Client: The target is the copper-sensing transcriptional repressor CsoR.

Target sequence: MTEHEHLHAHDHPHGHTHTHQSHEAIIKRLKRADGHLRSIITMIEEGRECVDIAQQLHAVEKAVCQAKRTLIQDHIDHCLEDTVAALSNGDRSSLEEFKQITKYL

Starting minibinder sequence: NFNYRYRRRKGELYILMEAVHDRKRAAARRLNASSGGGEEAALKELRELQREYNELRARRRAVLAAAGVDENDADGDEEFAEELRRRLRRQ

Predicted complex (target, then binder):
């Protein structure tokens, strides 16, 4: 018998469900930004005025930044207390992993 | 004037959230630059700021929900927040 044929997917159903719902909202925002960016490319090809193009690019930049913030803040929200607890028990590996994500706040 | 009060409340919460986010970034920079006791102090500060951020986000979500708006669909706060910040600087 193999040591375990459950390949992680069904061993963590509810934790991944919560993360999945957060990622759905992030993906939706990124898909909207992607479509908007394609429109901006068309505006540039058509020779539209620079100020109009800049305004649209600014909107896309904000949308991408917000998606990134949501991703990072949701991750911190789930991991921060566990990181603090692990550090109190002398386990620094969680802190080093946590530090990596905070570089992108 | 419901539309104005709604936009004002939403924008004020956005401004407060931005301020807390800036403090979280500063604490994160200190965390990454520190060792020993400095790390622990920065982590404690991040914990407190995360709680404060989450409270503000929940309050803003409630304001949006009362108007039938999901927070993931909410846009336009940045222009109102900038106008409000300009008015406050003049005072």
């Amino acid at each position: 018998m193999t040591e375990h044929e459950h390949l992680h997917a069904h061993d963590h159903p509810h934790g991944h469900t919560h993360t999945h719902q957060s990622h759905e909202a992030i993906i939706k925002r990124l898909k909207r930004a992607d479509g908007h960016l394609r429109s901006i490319i068309t505006m540039i090809e058509e020779g539209r005025e620079c100020v109009d193009i800049a305004q649209q690019l600014h909107a896309v930049e904000k949308a991408v930044c917000q998606a990134k913030r949501t991703l990072i803040q949701d991750h911190i929200d789930h991991c921060l207390e566990d990181t603090v607890a692990a550090l109190s028990n002398g386990d620094r590996s969680s802190l080093e992993e946590f530090k990596q994500i905070t570089k992108y706040l | 004037n419901f539309n104005y009060r709604y936009r004002r409340r939403k924008g004020e919460l956005y401004i407060l959230m931005e301020a807390v986010h800036d403090r979280k970034r500063a604490a994160a920079r200190r965390l990454n630059a520190s060792s020993g006791g400095g790390e622990e102090a920065a982590l404690k500060e991040l914990r407190e700021l995360q709680r404060e951020y989450n409270e503000l986000r929940a309050r803003r979500r409630a304001v949006l929900a009362a108007a039938g708006v999901d927070e993931n669909d909410a846009d336009g706060d940045e222009e109102f927040a900038e106008e409000l910040r300009r008015r406050l600087r003049r005072q």

Consultant: All structures and binding changes here are computed predictions, not laboratory measurements.

Client: The first round edits the binder with E18L+L31I+E39K. Glu18 forms a salt bridge with target Arg69, Leu31 rests against target Phe98 and Lys99, and Glu39 pairs with target Arg92 and Lys99. What is the impact on binding strength?

Consultant: Predicted binding strength decreases. Leu18 only grazes Arg69, Ile31 loses Phe98, and Lys39 puts a positive charge beside two others. The lost salt bridges are a likely cost, though no edit is tested alone.

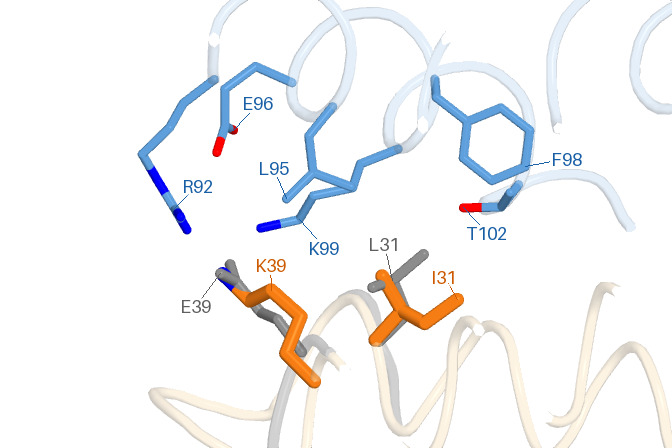
E39K and L31I near target Arg92, Phe98 and Lys99, with old side chains gray, new ones orange and target residues blue. In every panel, a dashed line is a polar contact in that particular model; the text follows the consensus of the predictions, so the two can differ.

Client: In the binder's second helix, Asn54 hydrogen-bonds to target Asp77, and Arg57 pairs with target Asp74. Which way does N54S+R57M move binding?

Consultant: Neither way, in the prediction. Ser54 hardly reaches Asp77 and Met57 finds no lasting partner, so these polar links appear dispensable. The starting design remains the baseline.

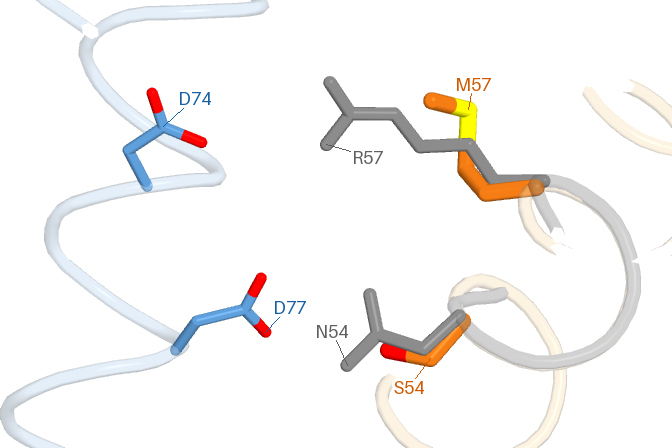
N54S and R57M beside target Asp74 and Asp77.

Client: Characterise E39N+R47L+E71D. Glu39 has its two salt bridges, Arg47 lies along target Leu80 and Val84 and pairs with Glu81, and Glu71, in a loop, brushes target Arg29.

Consultant: Binding is predicted to be impaired. Asn39 touches target Leu95, Leu47 keeps some packing, and Asp71 has no stable contact. Positions 39 and 47 both give up charge pairing, which probably outweighs the packing gained nearby.

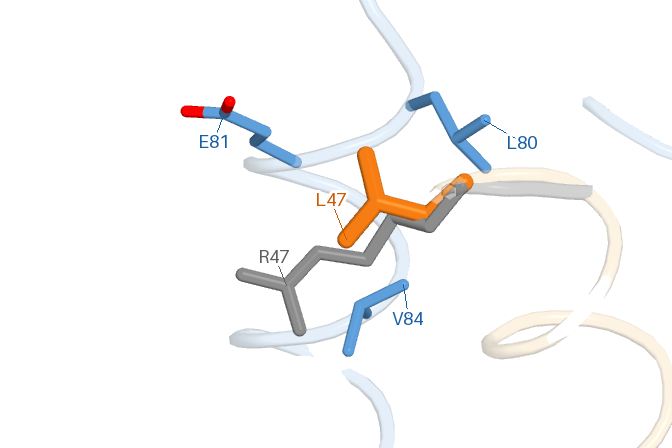
R47L near target Leu80, Glu81 and Val84, with the old binder laid onto the new pose.

Client: Is E39R+Q50K a gain-of-binding variant? Glu39 faces target Arg92 and Lys99, while Gln50 sits against target Ile76 and Leu80.

Consultant: No, it loses predicted binding. Arg39 meets the like charge of Arg92, and Lys50 hydrogen-bonds to the backbone of target Asp77. The binder shifts, pulling its Leu43 off target Leu80 and Phe98. Both repulsion and lost packing may contribute.

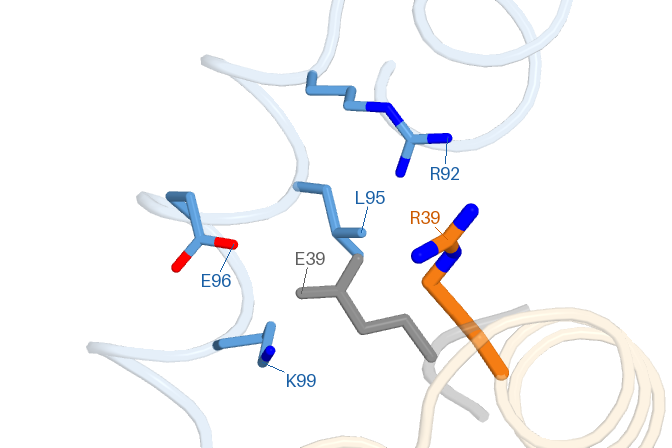
E39R among target Arg92, Leu95, Glu96 and Lys99.

Client: Leu43 nestles against target Leu80, Val84 and Phe98, and Tyr53 against target Gln73. What does L43E+Y53K do?

Consultant: Predicted binding strength falls sharply, and the binder has no reliable placement from which to read contacts. Burying a carboxylate among hydrophobic side chains is costly, so Glu43 is the natural suspect, although losing the ring at 53 could also matter.

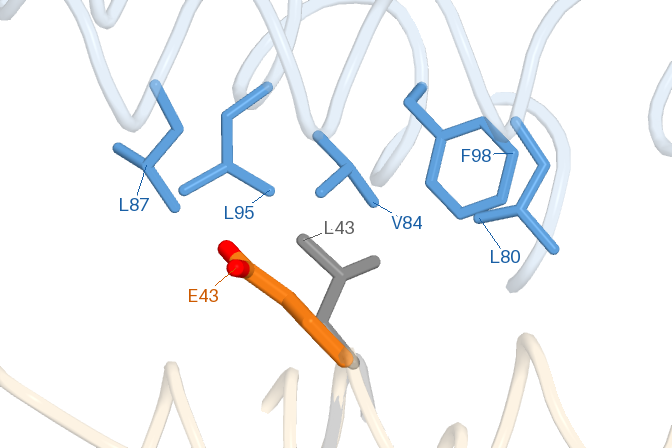
L43E near target Leu80, Val84 and Phe98, with the variant laid onto the earlier design's pose.

Client: Glu40, in the second helix, has no lasting contact with the target. In which direction does E40L take binding?

Consultant: Upward: predicted binding improves, and this becomes the baseline. Leu40 settles against target Leu87 and Ser88, while binder Leu43 trades target Leu80 for Thr83 and Leu87. A nonpolar side chain here seems to extend the hydrophobic interface over surface that glutamate left unused.

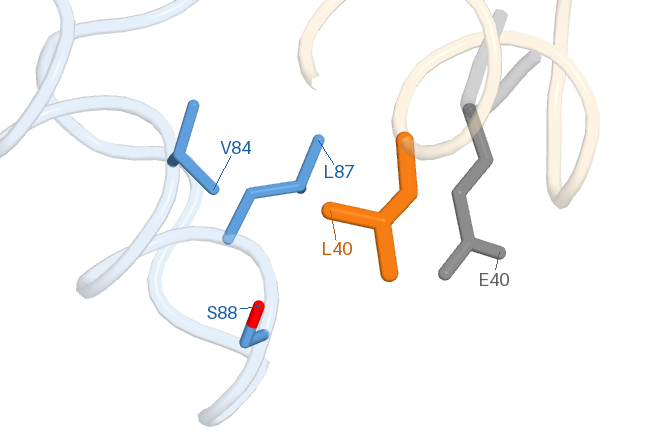
E40L beside target Val84, Leu87 and Ser88.

Client: How would you characterise G76D? Gly76 is a loop residue with no regular target partner.

Consultant: Predicted binding is essentially unchanged. Asp76 finds no steady partner either. Binder Glu78 gains a salt bridge to target Lys62 while binder Asp73 loses one to target Arg32, perhaps an even trade. The edit is not kept.

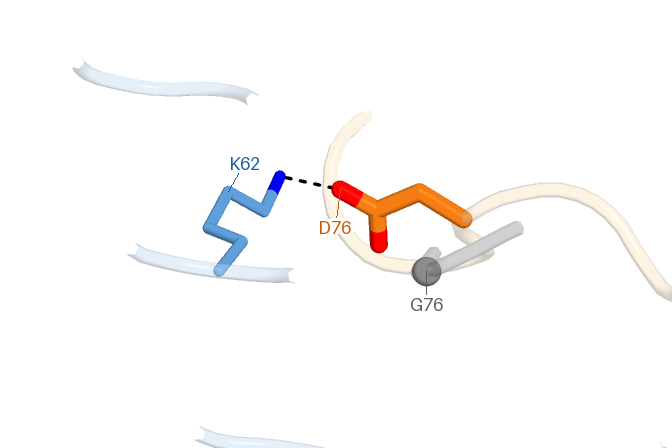
G76D near target Lys62.

Client: In the baseline, Arg51 forms a salt bridge with target Glu81. Does R51K count as a gain?

Consultant: No, the prediction is neutral, and the baseline stands. The shorter lysine scarcely reaches Glu81, suggesting that this bridge adds little.

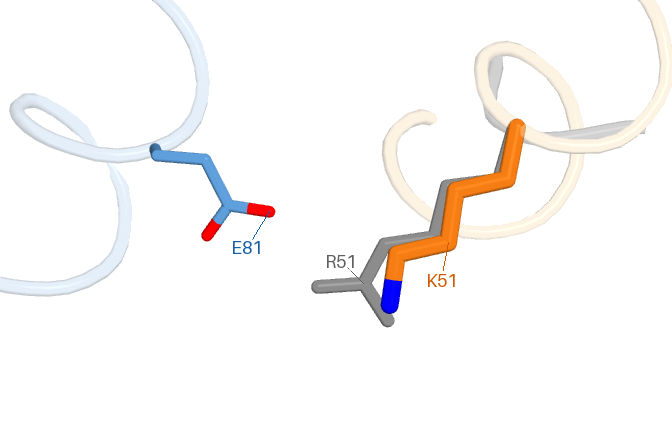
R51K beside target Glu81.

Client: Arg25, in the first helix, leans on target Leu105 and hydrogen-bonds to its backbone. Asn54 bonds to target Asp77. What is the impact of R25F+N54L?

Consultant: Predicted binding strength decreases greatly. Phe25 touches target Arg69, Gln73 and Leu105 but cannot make the hydrogen bond, and binder His21 loses its packing on Arg69 and Leu105. Leu54 makes no stable contact. Since serine was tolerated at 54, disruption around 25 seems likelier, though leucine may behave differently.

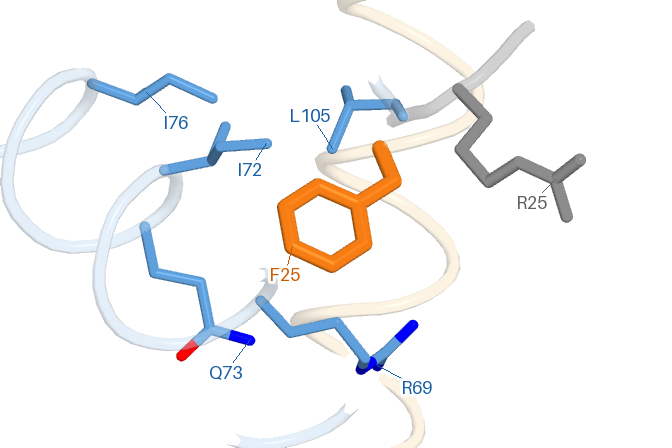
R25F among target Arg69, Gln73 and Leu105.

Client: Which way does H21Q+N32D+E39W go? His21 contacts target Arg69, Gln73 and Leu105. Asn32 hydrogen-bonds to target Thr102 and lies against Lys99 and Lys103. Glu39 bridges to target Arg92 and Lys99.

Consultant: Steeply downward, by the prediction. Gln21 retains only a hydrogen bond to Gln73, and Asp32 loses Thr102. Trp39 packs against target Leu87, Arg92 and Leu95, but binder Leu40 and Leu43 both lose Leu87. The bulky ring may displace useful packing as well as removing the salt bridges.

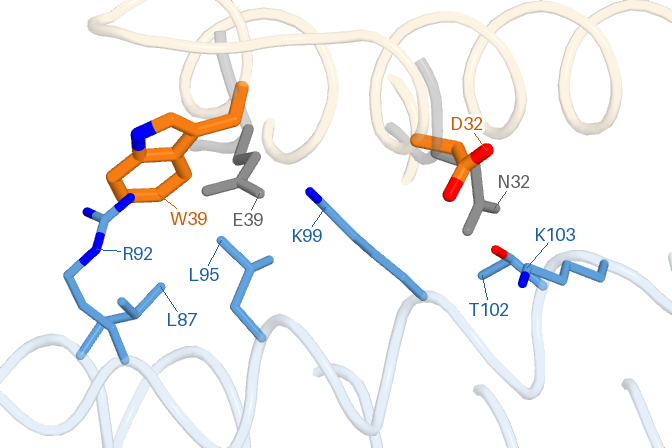
E39W and N32D near target Leu87, Arg92, Lys99 and Thr102.

Client: Characterise E39R+K44A+L46V. Alongside Glu39 with its salt bridges, Lys44 touches target Val84, and Leu46 touches target Leu80 and Phe98.

Consultant: Predicted binding is impaired. Arg39 again faces Arg92, Ala44 falls out of contact, and Val46 reaches only Phe98. Smaller side chains probably thin the packing. Every variant replacing Glu39 has fared worse, though always with other edits present.

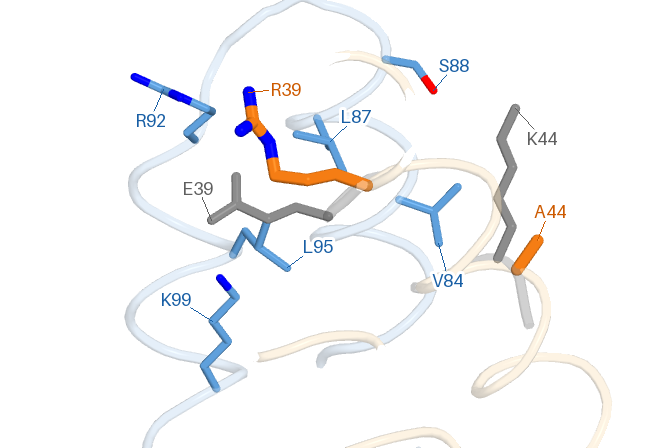
E39R and K44A near target Val84, Arg92 and Lys99.

Client: Is L40F+G76D+F80E a gain? Leu40 rests on target Leu87 and Ser88, while binder Gly76 and Phe80, the latter in the third helix, have no consistent target contacts.

Consultant: Yes, it gains predicted binding, and all three edits enter the baseline. Phe40 covers the same two residues, Asp76 and binder Glu78 pair with target Lys62, and Glu80 stays off the interface. The larger ring may cover its patch better. G76D alone was neutral, but it could help in this combination, so the credit cannot be assigned.

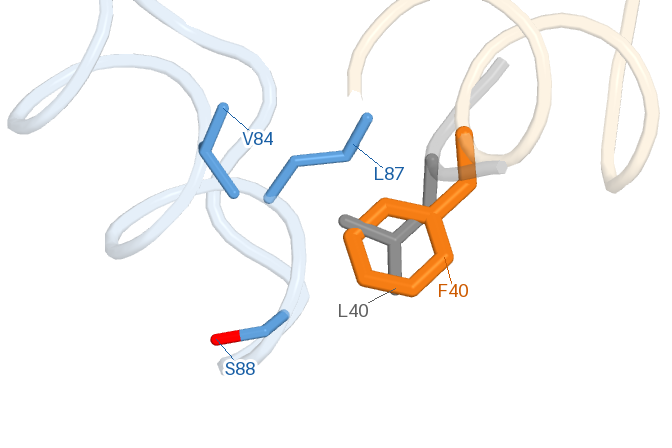
L40F beside target Val84, Leu87 and Ser88.

Client: What impact does L31V+N32D+E78G have? Leu31 packs against target Phe98 and Lys99, Asn32 hydrogen-bonds to target Thr102 and the Lys99 backbone, and Glu78 pairs with target Lys62.

Consultant: Predicted binding strength drops heavily. Val31 misses Phe98, Asp32 loses both hydrogen bonds, and neither Gly78 nor binder Asp76 pairs with Lys62. Aspartate might seem suited to the lysines near 32, but it lacks asparagine's side-chain hydrogen-bond donor, which may be what that site needs.

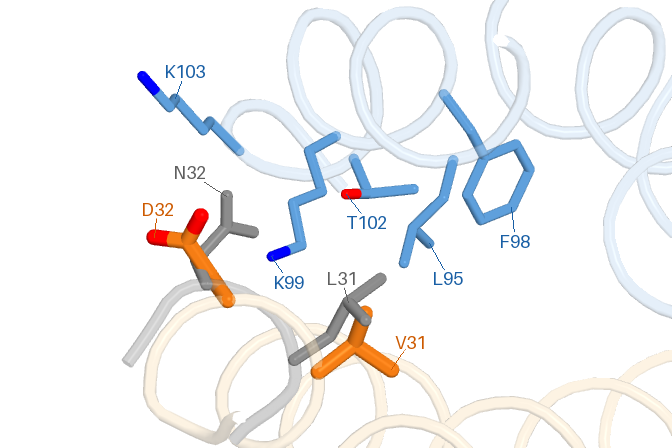
L31V and N32D near target Phe98, Lys99 and Thr102.

Client: Give the direction for L31Y+N72S+D75M. Leu31 sits on target Phe98 and Lys99. In the loop, Asn72 touches target Ala25 and makes a backbone hydrogen bond with target Arg29, which also pairs with binder Asp75.

Consultant: Downward: predicted binding deteriorates markedly. Tyr31 keeps the packing and bonds to the backbone of target Leu95, but binder Ala28 and Asn32 lose contacts, possibly through crowding. Ser72 and Met75 both let go of Arg29, which may loosen the loop.

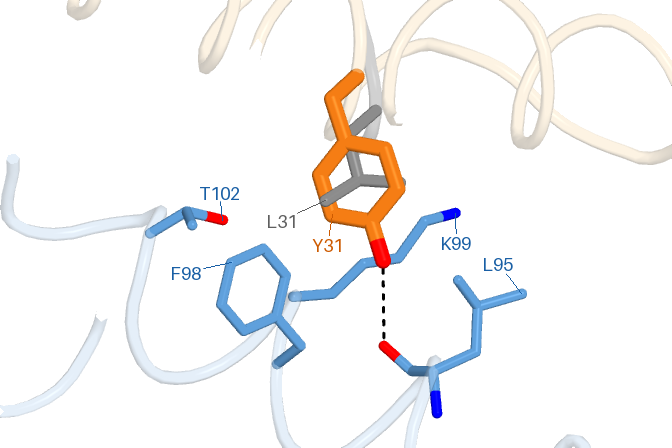
L31Y among target Leu95, Phe98, Lys99 and Thr102.

Client: Characterise K24M+Q50N. Lys24 hydrogen-bonds to target Gln73. Gln50 bonds to target Gln73 and Asp77 and lies against Ile76 and Leu80.

Consultant: Predicted binding improves, making this the baseline. Met24 only skims target Gln73 and Leu105, while Asn50 keeps Asp77 and Leu80. Binder His21 and Tyr53 gain hydrogen bonds to target Arg69. The helices may seat better, but the edited residues' own contacts don't explain the gain.

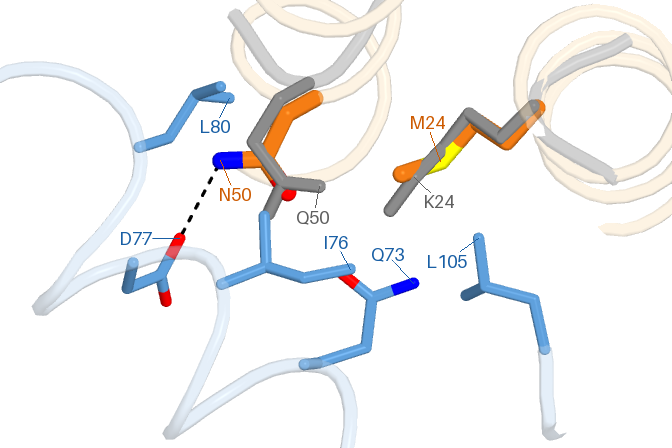
Q50N and K24M near target Gln73, Asp77, Leu80 and Leu105.

Client: Should L43I+N72L+D76Q be considered a gain? Leu43 now contacts target Thr83, Leu95 and Phe98, Asn72 holds target Ala25 and Arg29, and Asp76 pairs with target Lys62.

Consultant: No, the predicted loss is large. Ile43 keeps Thr83 and Phe98 but swaps Leu95 for target Leu80 and Val84. Leu72 still packs but loses the backbone bond, and Gln76 turns to target Arg32. Binder Asp73 and Ala74 also lose polar links, so a rearranged loop may matter as much as isoleucine's different shape.

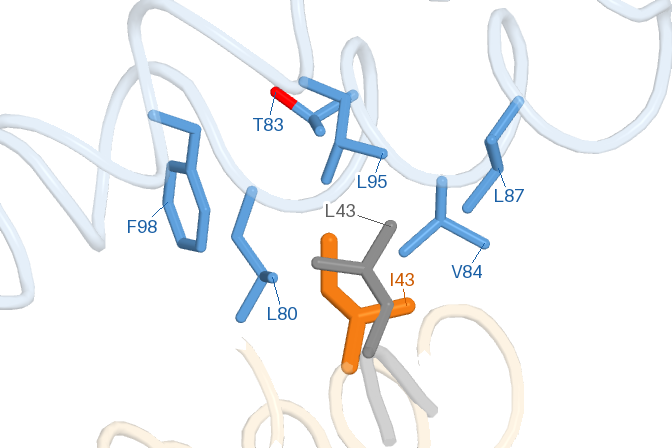
L43I among target Leu80, Thr83, Val84, Leu95 and Phe98.

Client: Ala28 sits against target Thr102, Arg47 touches target Leu80 and pairs with Glu81, and Asp75 grazes target Gln66. What is the impact of A28E+R47K+D75Q?

Consultant: Predicted binding strength decreases substantially. Lys47 preserves arginine's contacts, and Gln75 has no stable partner. Glu28 spreads across target Thr102, Lys103 and Leu105, while binder Asn32 loses its hydrogen bonds to target Lys99 and Thr102. A long side chain at 28 plausibly pushes its neighbour out of place.

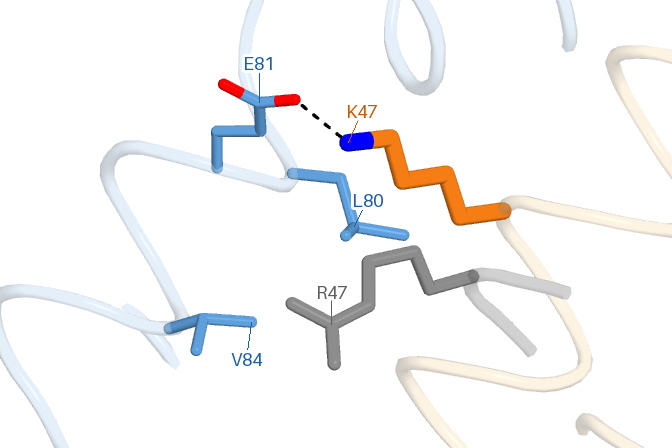
R47K beside target Leu80, Glu81 and Val84.

Client: Which design is best overall?

Consultant: The one carrying K24M+E40F+Q50N+G76D+F80E, with a confidently modelled interface and far better predicted binding than the start.

Final sequence: NFNYRYRRRKGELYILMEAVHDRMRAAARRLNASSGGGEFAALKELRELNREYNELRARRRAVLAAAGVDENDADDDEEEAEELRRRLRRQ

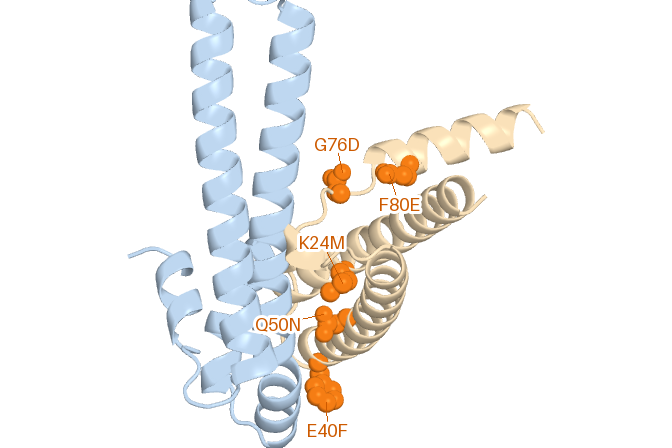
The final complex, with the target pale blue, the binder pale orange and side chains that differ from the start as orange spheres.

Client: What does this target want from a binder?

Consultant: The predictions favor a hydrophobic centre: binder Leu31, Leu43 and Leu46 around target Phe98, extended by leucine or phenylalanine at 40 over target Leu87 and Ser88. Position 40 offers the only gain traced to a single edit.

Around that centre, they favor matched charges: binder Glu39 facing target Arg92 and Lys99, Arg47 facing target Glu81, and acids at binder 18, 73, 76 and 78 facing target Arg69, Lys28 and Lys62. They also favor a small residue at binder 28, and hydrogen bonds from binder Asn32 to target Thr102, His21 and Tyr53 to target Arg69, Asn50 to target Asp77, and the loop backbone to target Arg29. Binder positions 51 and 57 look more forgiving.

They disfavor charge at 43, losing the acid at 39, aspartate at 32, bulk at 28, an aromatic at 25 and reshaping Leu31. These warnings come from combined edits, so each is an inference.